The target is the ATP-dependent Clp protease adapter protein ClpS, from a Spirochaetaceae bacterium.

Target sequence: MDNQFSTNSDVIFETNIQEPKKYQVVLLNDDYTTKEFVVEILTNIFYIDISEAVILMEKVHSKGQAVVGVYPYDIANTKATLAIQLARKNGFPLQCQLQEE

Starting nanobody (VHH), numbered sequentially along the chain: QVQLVESGGGLVQAGGSLRLSCAASGFTFSGANVYWYRQAPGKEREWVAAISAILGSTRYADSVKGRFTISRDNAKNTVYLQMNSLKPEDTAVYYCNVVAIDLGDELLDYWGQGTQVTVSA

The predicted pose of the binder on its target:
């Protein structure tokens, strides 16, 4: 048998596969969370290198918020929860939200 | 198996100094947020100092600021609390607390057994 049945099967499965929906994790500015702690969150939880994390922290400060990562729902929710948990452990009121992309 | 062992506590006269150590086994401090807490008899446990995982940023409770210094030595897998100008009010059991986030995005929260610090007048 030629390519047809294997290729058609692969094409059918490939065209029917839907990618999971992605969610943006949004970090919100506040008047109490320190800039150093924001950089710590970005590097420790979101794996952003320090130089990029500083730039992103300044964006949170100047624009009031920034997207810090994009993930499938379960990962996005877990990372947002971790950010909030670590913030509260350190006495900061940091807020973190999810937005569907 | 993770273990945290505090040491360096003891009896000291007011105005004296002690250095507490928190050594880990089964876990490395590089990548961990480390906290010192203390609890005096009949009181709630209170936060004393923190050092952050990545940046090494330090923070202190107002009651110890200027007298205590937290530091990390990753080569020795150890965190220290240098306590200077000790006061009777610093008498407590001191606890090391480690909070880390692993690659599976799990929050790890470990406590040591504590070390007694007694400051005599």
């Amino acid at each position: 048998m030629d390519n047809q049945f294997s290729t058609n099967s692969d094409v059918i499965f490939e065209t029917n596969i839907q990618e999971p929906k992605k969610y943006q994790v949004v970090l919100l500015n506040d008047d109490y969370t320190t800039k150093e702690f924001v950089v710590e969150i970005l590097t420790n939880i979101f794996y952003i290198d320090i130089s990029e994390a500083v730039i992103l922290m300044e964006k949170v400060h100047s624009k009031g918020q920034a997207v810090v990562g994009v993930y499938p729902y379960d990962i996005a929710n877990t990372k947002a929860t971790l950010a909030i948990q670590l913030a509260r452990k350190n006495g900061f009121p940091l807020q973190c939200q999810l937005q569907e992309e | 198996q993770v273990q945290l062992v505090e040491s360096g506590g003891g009896l000291v006269q007011a105005g004296g100094s002690l250095r507490l150590s928190c050594a880990a086994s089964g876990f490395t401090f590089s990548g961990a947020n480390v906290y010192w807490y203390r609890q005096a008899p009949g009181k709630e446990r209170e936060w004393v100092a923190a050092i952050s995982a990545i940046l090494g940023s330090t923070r202190y409770a107002d009651s110890v600021k200027g007298r205590f210094t937290i530091s990390r030595d990753n080569a020795k897998n150890t965190v220290y609390l240098q306590m200077n100008s000790l006061k009777p009010e610093d008498t407590a059991v001191y606890y090391c607390n480690v909070v880390a986030i692993d690659l599976g995005d799990e929050l790890l929260d470990y406590w040591g057994q504590g070390t007694q610090v007694t400051v005599s007048a």

All structures and binding effects described here are computed predictions, not measurements.

## Mutant 1: I54T

The nanobody's I54, in CDR2, rests against target E40, T43 and N44, and its backbone hydrogen-bonds to E40. In the I54T variant, the binder's predicted hold on the target is far weaker. No reliable pose emerges to explain why, and the starting design remains the running best.

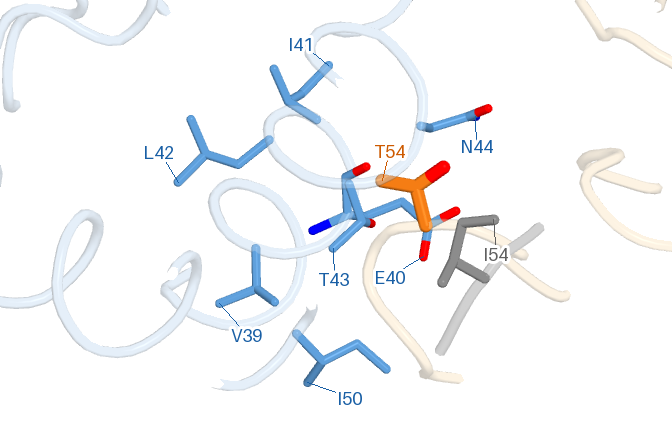
I54T overlaid on the earlier pose near target E40, T43 and N44, with the old side chain gray, the new one orange and target residues blue. These views use one predicted model apiece and draw its polar contacts as dashes; only those that persist from model to model count as bonds in the text.

## Mutant 2: L55F

Next door, binder L55 touches target E36, V39, E40 and I50, and also bonds to E40 through its backbone. The binder bearing L55F is predicted to stick far worse than the running best. Phenylalanine keeps only E36 and V39, suggesting that the rigid ring fits poorly and pulls the backbone away from E40.

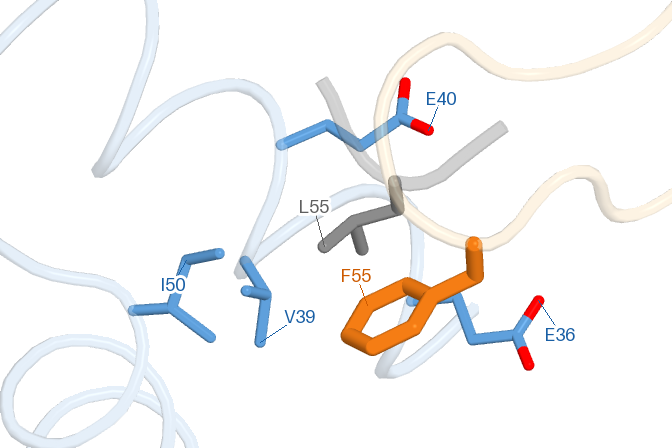
L55F with target E36, V39, E40 and I50.

## Mutant 3: R59W

R59, in CDR2, lies against target N90 and hydrogen-bonds to its side chain and backbone. The R59W variant is expected to lose much of its affinity. Its placement is uncertain, but a stiff indole may be unable to mimic arginine's long, flexible reach.

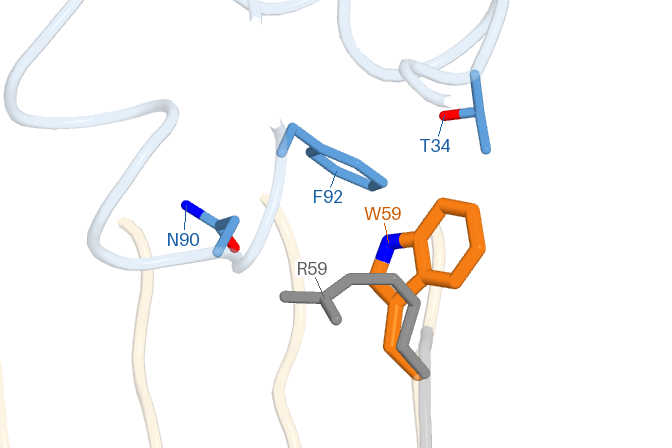
R59W overlaid on the earlier pose, with target T34, N90 and F92.

## Mutant 4: V99N

V99, in CDR3, only grazes target L86 and K89. Against the running best, V99N likely loses on binding by a wide margin. There is no dependable pose, and valine's faint contacts do not explain so large a drop.

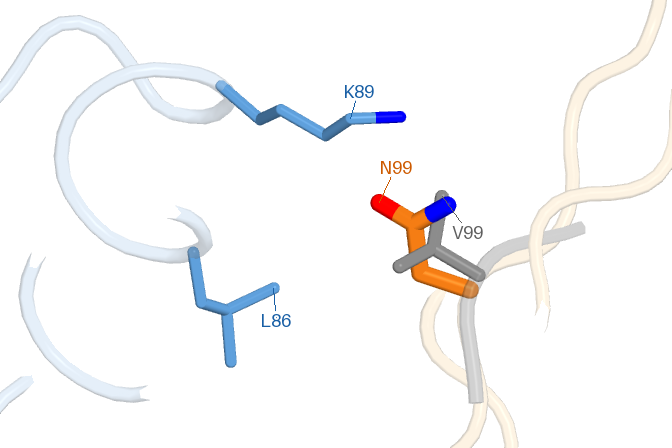
V99N beside target L86 and K89.

## Mutant 5: Y35K

Y35, in CDR1, leans on target K89 and N90 and hydrogen-bonds to N90. In the Y35K variant, the modelled hold is far weaker. The new contacts cannot be assigned, though placing a positive charge beside target K89 is a plausible cause.

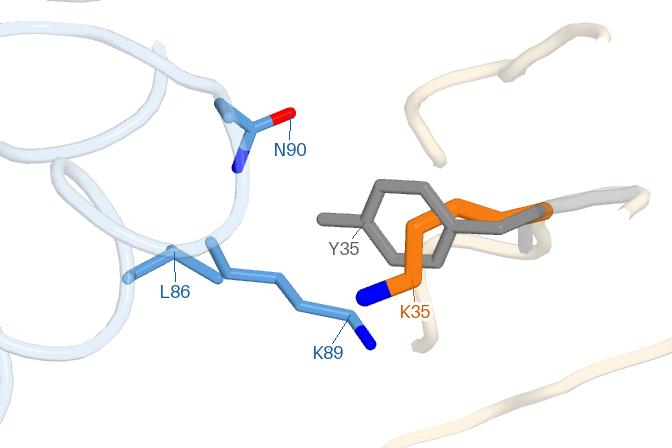
Y35K overlaid on the earlier pose, with target L86, K89 and N90.

## Mutant 6: N33F

N33, also in CDR1, just brushes target E40, N44 and L86. The binder bearing N33F is predicted to stick better and becomes the running best.

The new ring settles against target F37, E40 and L86, probably covering a partly hydrophobic patch that asparagine leaves open. Binder I54 changes partners too, trading target T43 and N44 for I50.

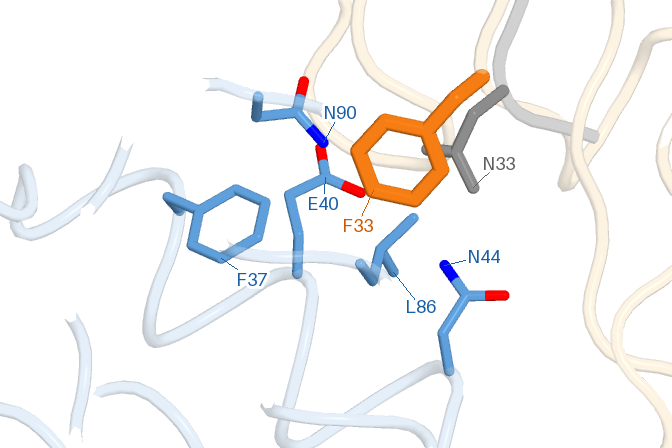
N33F among target F37, E40, N44 and L86.

## Mutant 7: N97P, I101V and D102T

In CDR3, N97 hydrogen-bonds to target K89, I101 touches target L82, and D102 skims target Y47. The variant with N97P, I101V and D102T is expected to lose a great deal of affinity. No trustworthy pose results. Proline removes a hydrogen-bonding side chain and may distort the base of the loop, but no single edit can be blamed.

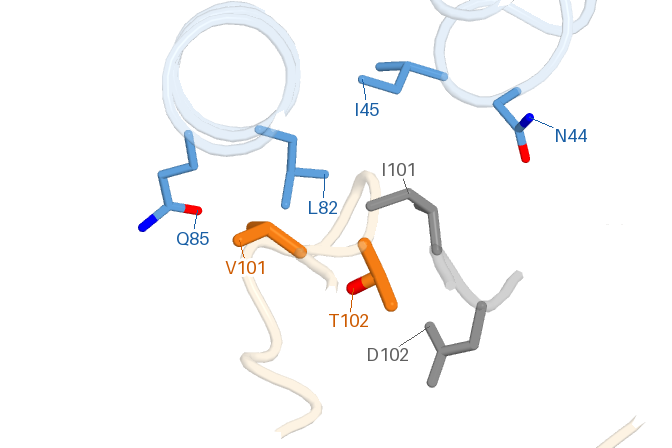
D102T and I101V overlaid on the earlier pose, with target N44, I45, L82 and Q85.

## Mutant 8: F33L

Binder F33 sits against target F37, E40 and L86, and F33L swaps its ring for a smaller hydrophobic group. Against the running best, the edit likely loses heavily on binding.

Leucine reaches only L86. Binder I54 regains target T43, while binder L55 stops packing against E40. Hydrophobicity alone seems insufficient without the ring's breadth.

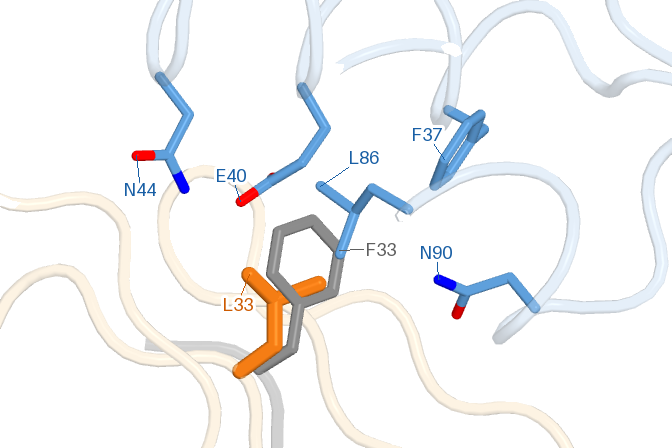
F33L with target F37, E40 and L86.

## Mutant 9: F33R, Y35Q and I101L

These edits replace binder F33 (on target F37, E40 and L86), Y35 (on target K89 and N90) and I101 (on target L82). With F33R, Y35Q and I101L, the predicted hold is far weaker, and the pose is unresolved. Losing the ring at 33 is a reasonable suspect given F33L, but the effects cannot be separated here.

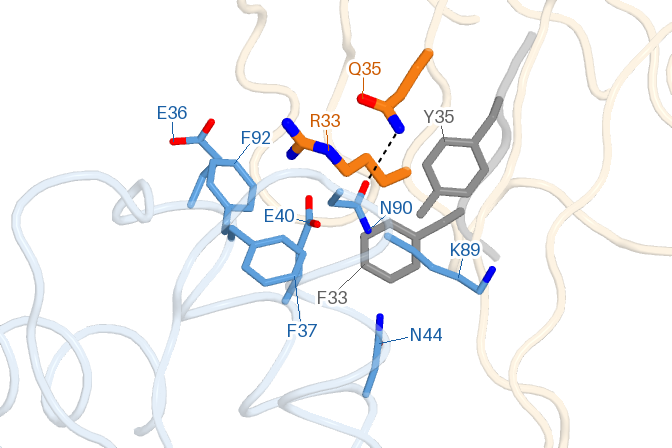
F33R and Y35Q with target F37, E40, K89 and N90.

## Mutant 10: F33I

F33I puts a beta-branched side chain where the binder's ring meets target F37, E40 and L86. The binder bearing it is predicted to stick far worse than the running best. It has no reliable pose, but isoleucine, like leucine, probably cannot span the patch.

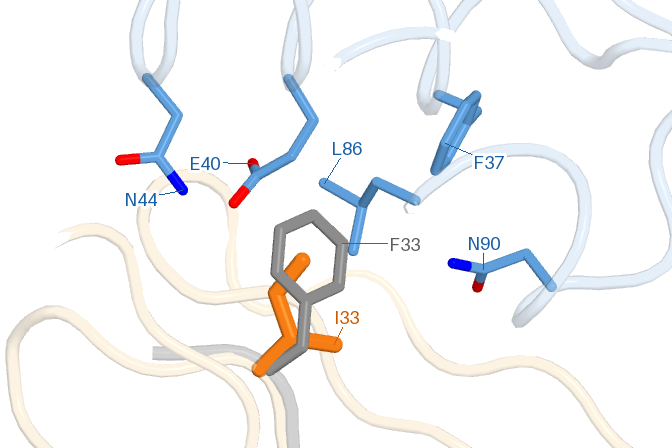
F33I near target F37, E40 and L86.

## Mutant 11: S52H

S52, in CDR2, touches target E40 and hydrogen-bonds to it. The S52H variant is expected to lose affinity sharply.

Histidine contacts target F37 and E40 and bonds to N90, but the hydrogen bond to E40 is gone. The added packing may be too little to repay the loss of a bond to a charged partner.

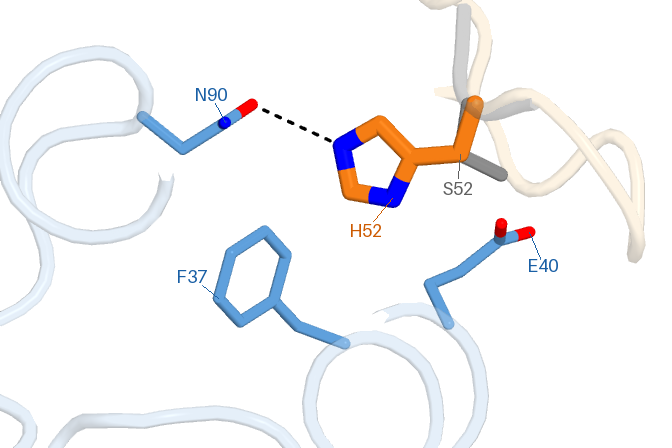
S52H with target F37, E40 and N90.

## Mutant 12: Y35Q, S57H and L107R

Binder Y35 engages target K89 and N90, S57 in CDR2 grazes target E36, and L107 in CDR3 rests on target L82. Against the running best, the combination of Y35Q, S57H and L107R likely loses badly on binding. The pose is uncertain. A charge beside hydrophobic L82 could be costly, although that edit is not tested alone.

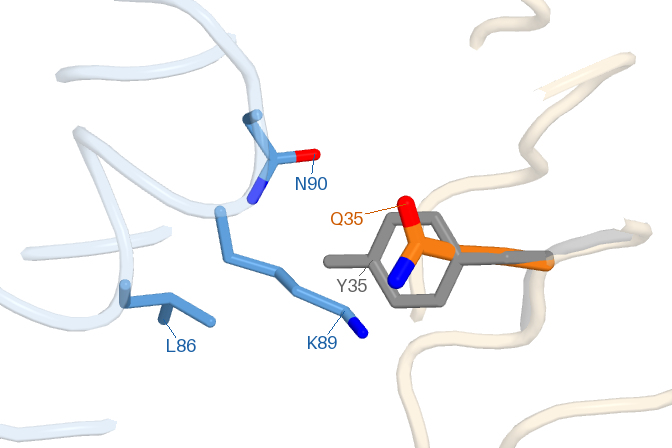
Y35Q overlaid on the earlier pose, with target L86, K89 and N90.

## Mutant 13: I54S, S57R and D105M

Binder I54 touches target E40 and I50, and binder S57 grazes target E36. D105, in CDR3, contacts target K79 and L82 and forms a salt bridge with K79. With I54S, S57R and D105M, the predicted hold is about unchanged, and the edits are not kept.

S54 retains the backbone bond to target E40 and adds hydrogen bonds to E40, T43 and N44. R57 lies against target E36, and M105 gives up the salt bridge while touching target I75, T78 and K79. Elsewhere, the backbones of binder L103 and G104 bond to target Y47, binder I101 moves from target L82 to I45, and binder F33 loses target F37. The gains and losses may simply cancel.

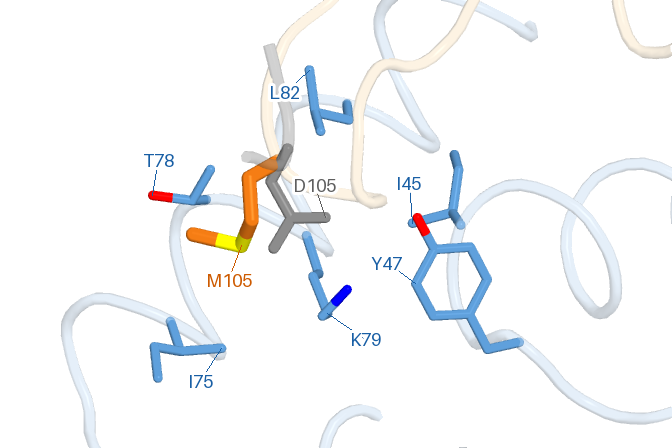
D105M with target I75, T78, K79 and L82.

## Mutant 14: I54T

I54T returns, now in a binder that carries F33 and whose I54 touches target E40 and I50. The binder bearing it is predicted to stick better and becomes the running best.

Threonine keeps the backbone bond and, like serine, hydrogen-bonds to target E40, T43 and N44. Binder F33 shifts from target F37 to N44. Why the reversal from the first mutant? With F33 present, isoleucine has already left T43 and N44, so a hydroxyl may now gain polar partners at little cost in packing.

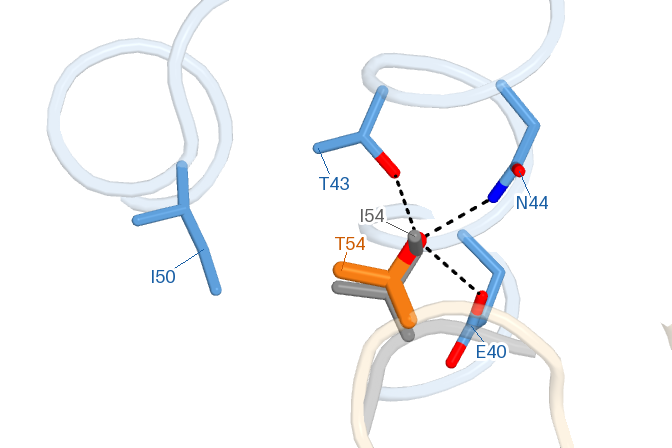
I54T with target E40, T43, N44 and I50.

## Mutant 15: Y35Q

This time Y35Q comes alone, replacing the binder tyrosine that touches target K89 and bonds to N90. The variant is expected to keep roughly the affinity of the running best, and Y35 stays.

Glutamine bonds to the backbone of target K89. Binder F33 gains target F37 and N90, and binder V99 gains K89, while framework Y37 lets go of K89 and binder T54 loses its bond to target T43. A neutral polar replacement seems tolerable here, whereas lysine in the starting design does not.

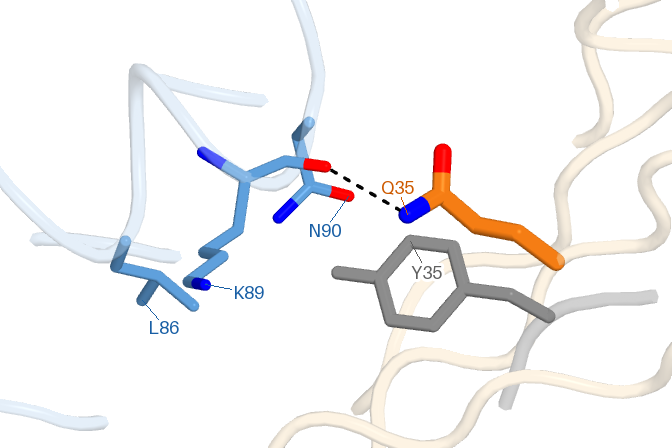
Y35Q beside target L86, K89 and N90.

## Mutant 16: V99N

Binder V99 still only skims target L86 and K89, but V99N now joins F33 and T54. Against the running best, it likely ties on binding and is not carried forward.

Asparagine hydrogen-bonds to target K89 as binder Y37 loses its own bond there, perhaps an even trade. Binder I101 also gains target I45, and binder F33 loses target N44. The contacts do not show why the same edit is so costly in the starting design.

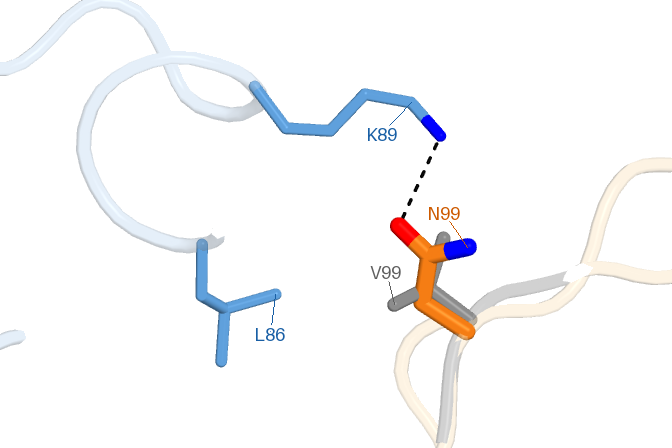
V99N with target L86 and K89.

## Mutant 17: S52W, S57T and L103P

Binder S52 hydrogen-bonds to target E40, while S57 and CDR3's L103 only brush target E36 and Y47, respectively. With S52W, S57T and L103P, the predicted hold is stronger, and all three edits enter the running best.

Tryptophan spreads across target E36, F37, E40, N90 and F92 and bonds to N90, while T57 and P103 remain peripheral. Binder T54 and V99 gain packing against target T43 and K89. In exchange, binder Y37 and L55 lose packing against K89 and E40, and binder R59 loses its bond to the N90 backbone.

Like histidine, tryptophan gives up the E40 hydrogen bond, but its larger ring may bury enough surface to compensate. That remains an inference, since no mutant isolates S52W.

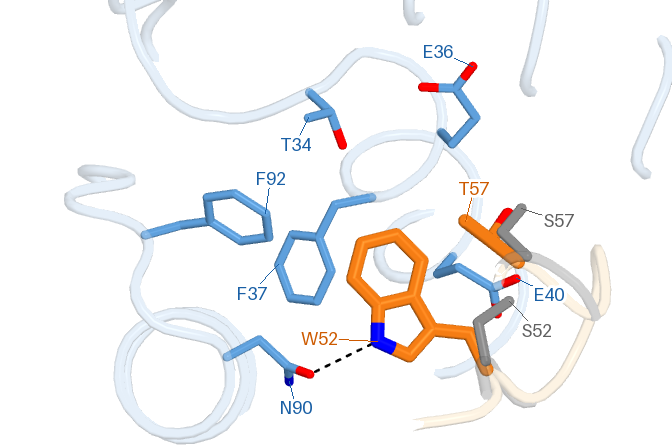
S52W and S57T with target E36, F37, E40, N90 and F92.

## What ClpS wants from a binder

The overall best design carries N33F, S52W, I54T, S57T and L103P. It is predicted to bind far better than the start, with a confidently modelled interface.

Final sequence: QVQLVESGGGLVQAGGSLRLSCAASGFTFSGAFVYWYRQAPGKEREWVAAIWATLGTTRYADSVKGRFTISRDNAKNTVYLQMNSLKPEDTAVYYCNVVAIDPGDELLDYWGQGTQVTVSA

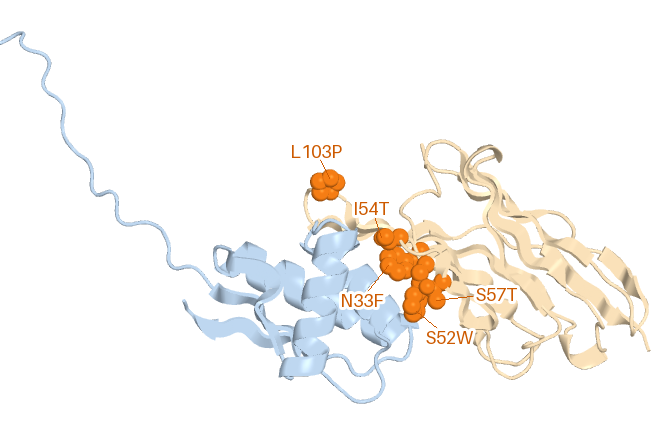
The final complex, with the target pale blue, the binder pale orange and side chains that differ from the start as orange spheres.

The predictions favor a CDR2 anchored on target E40 by the backbones of binder residues 53 to 55, with leucine at 55. Beside that anchor, they favor broad aromatic rings: phenylalanine at 33, over target E40, N44 and L86, and probably tryptophan at 52, reaching target F37, N90 and F92. Once F33 is present, threonine at 54 suits the polar cluster of target E40, T43 and N44.

Around target K89 and N90, the favored partners are neutral hydrogen-bonding residues: tyrosine or glutamine at binder position 35, along with Y37 and N97. In CDR3, the best design keeps hydrophobic I101 and L107 on target L82 and pairs D105 with target K79, though one mutant ties without that salt bridge.

The predictions argue against leucine or isoleucine at binder position 33, lysine at 35, histidine at 52, phenylalanine at 55 and tryptophan at 59. Each verdict belongs to the design in which it is tested: as I54T and V99N show, an edit's predicted effect can change greatly once other interface residues change.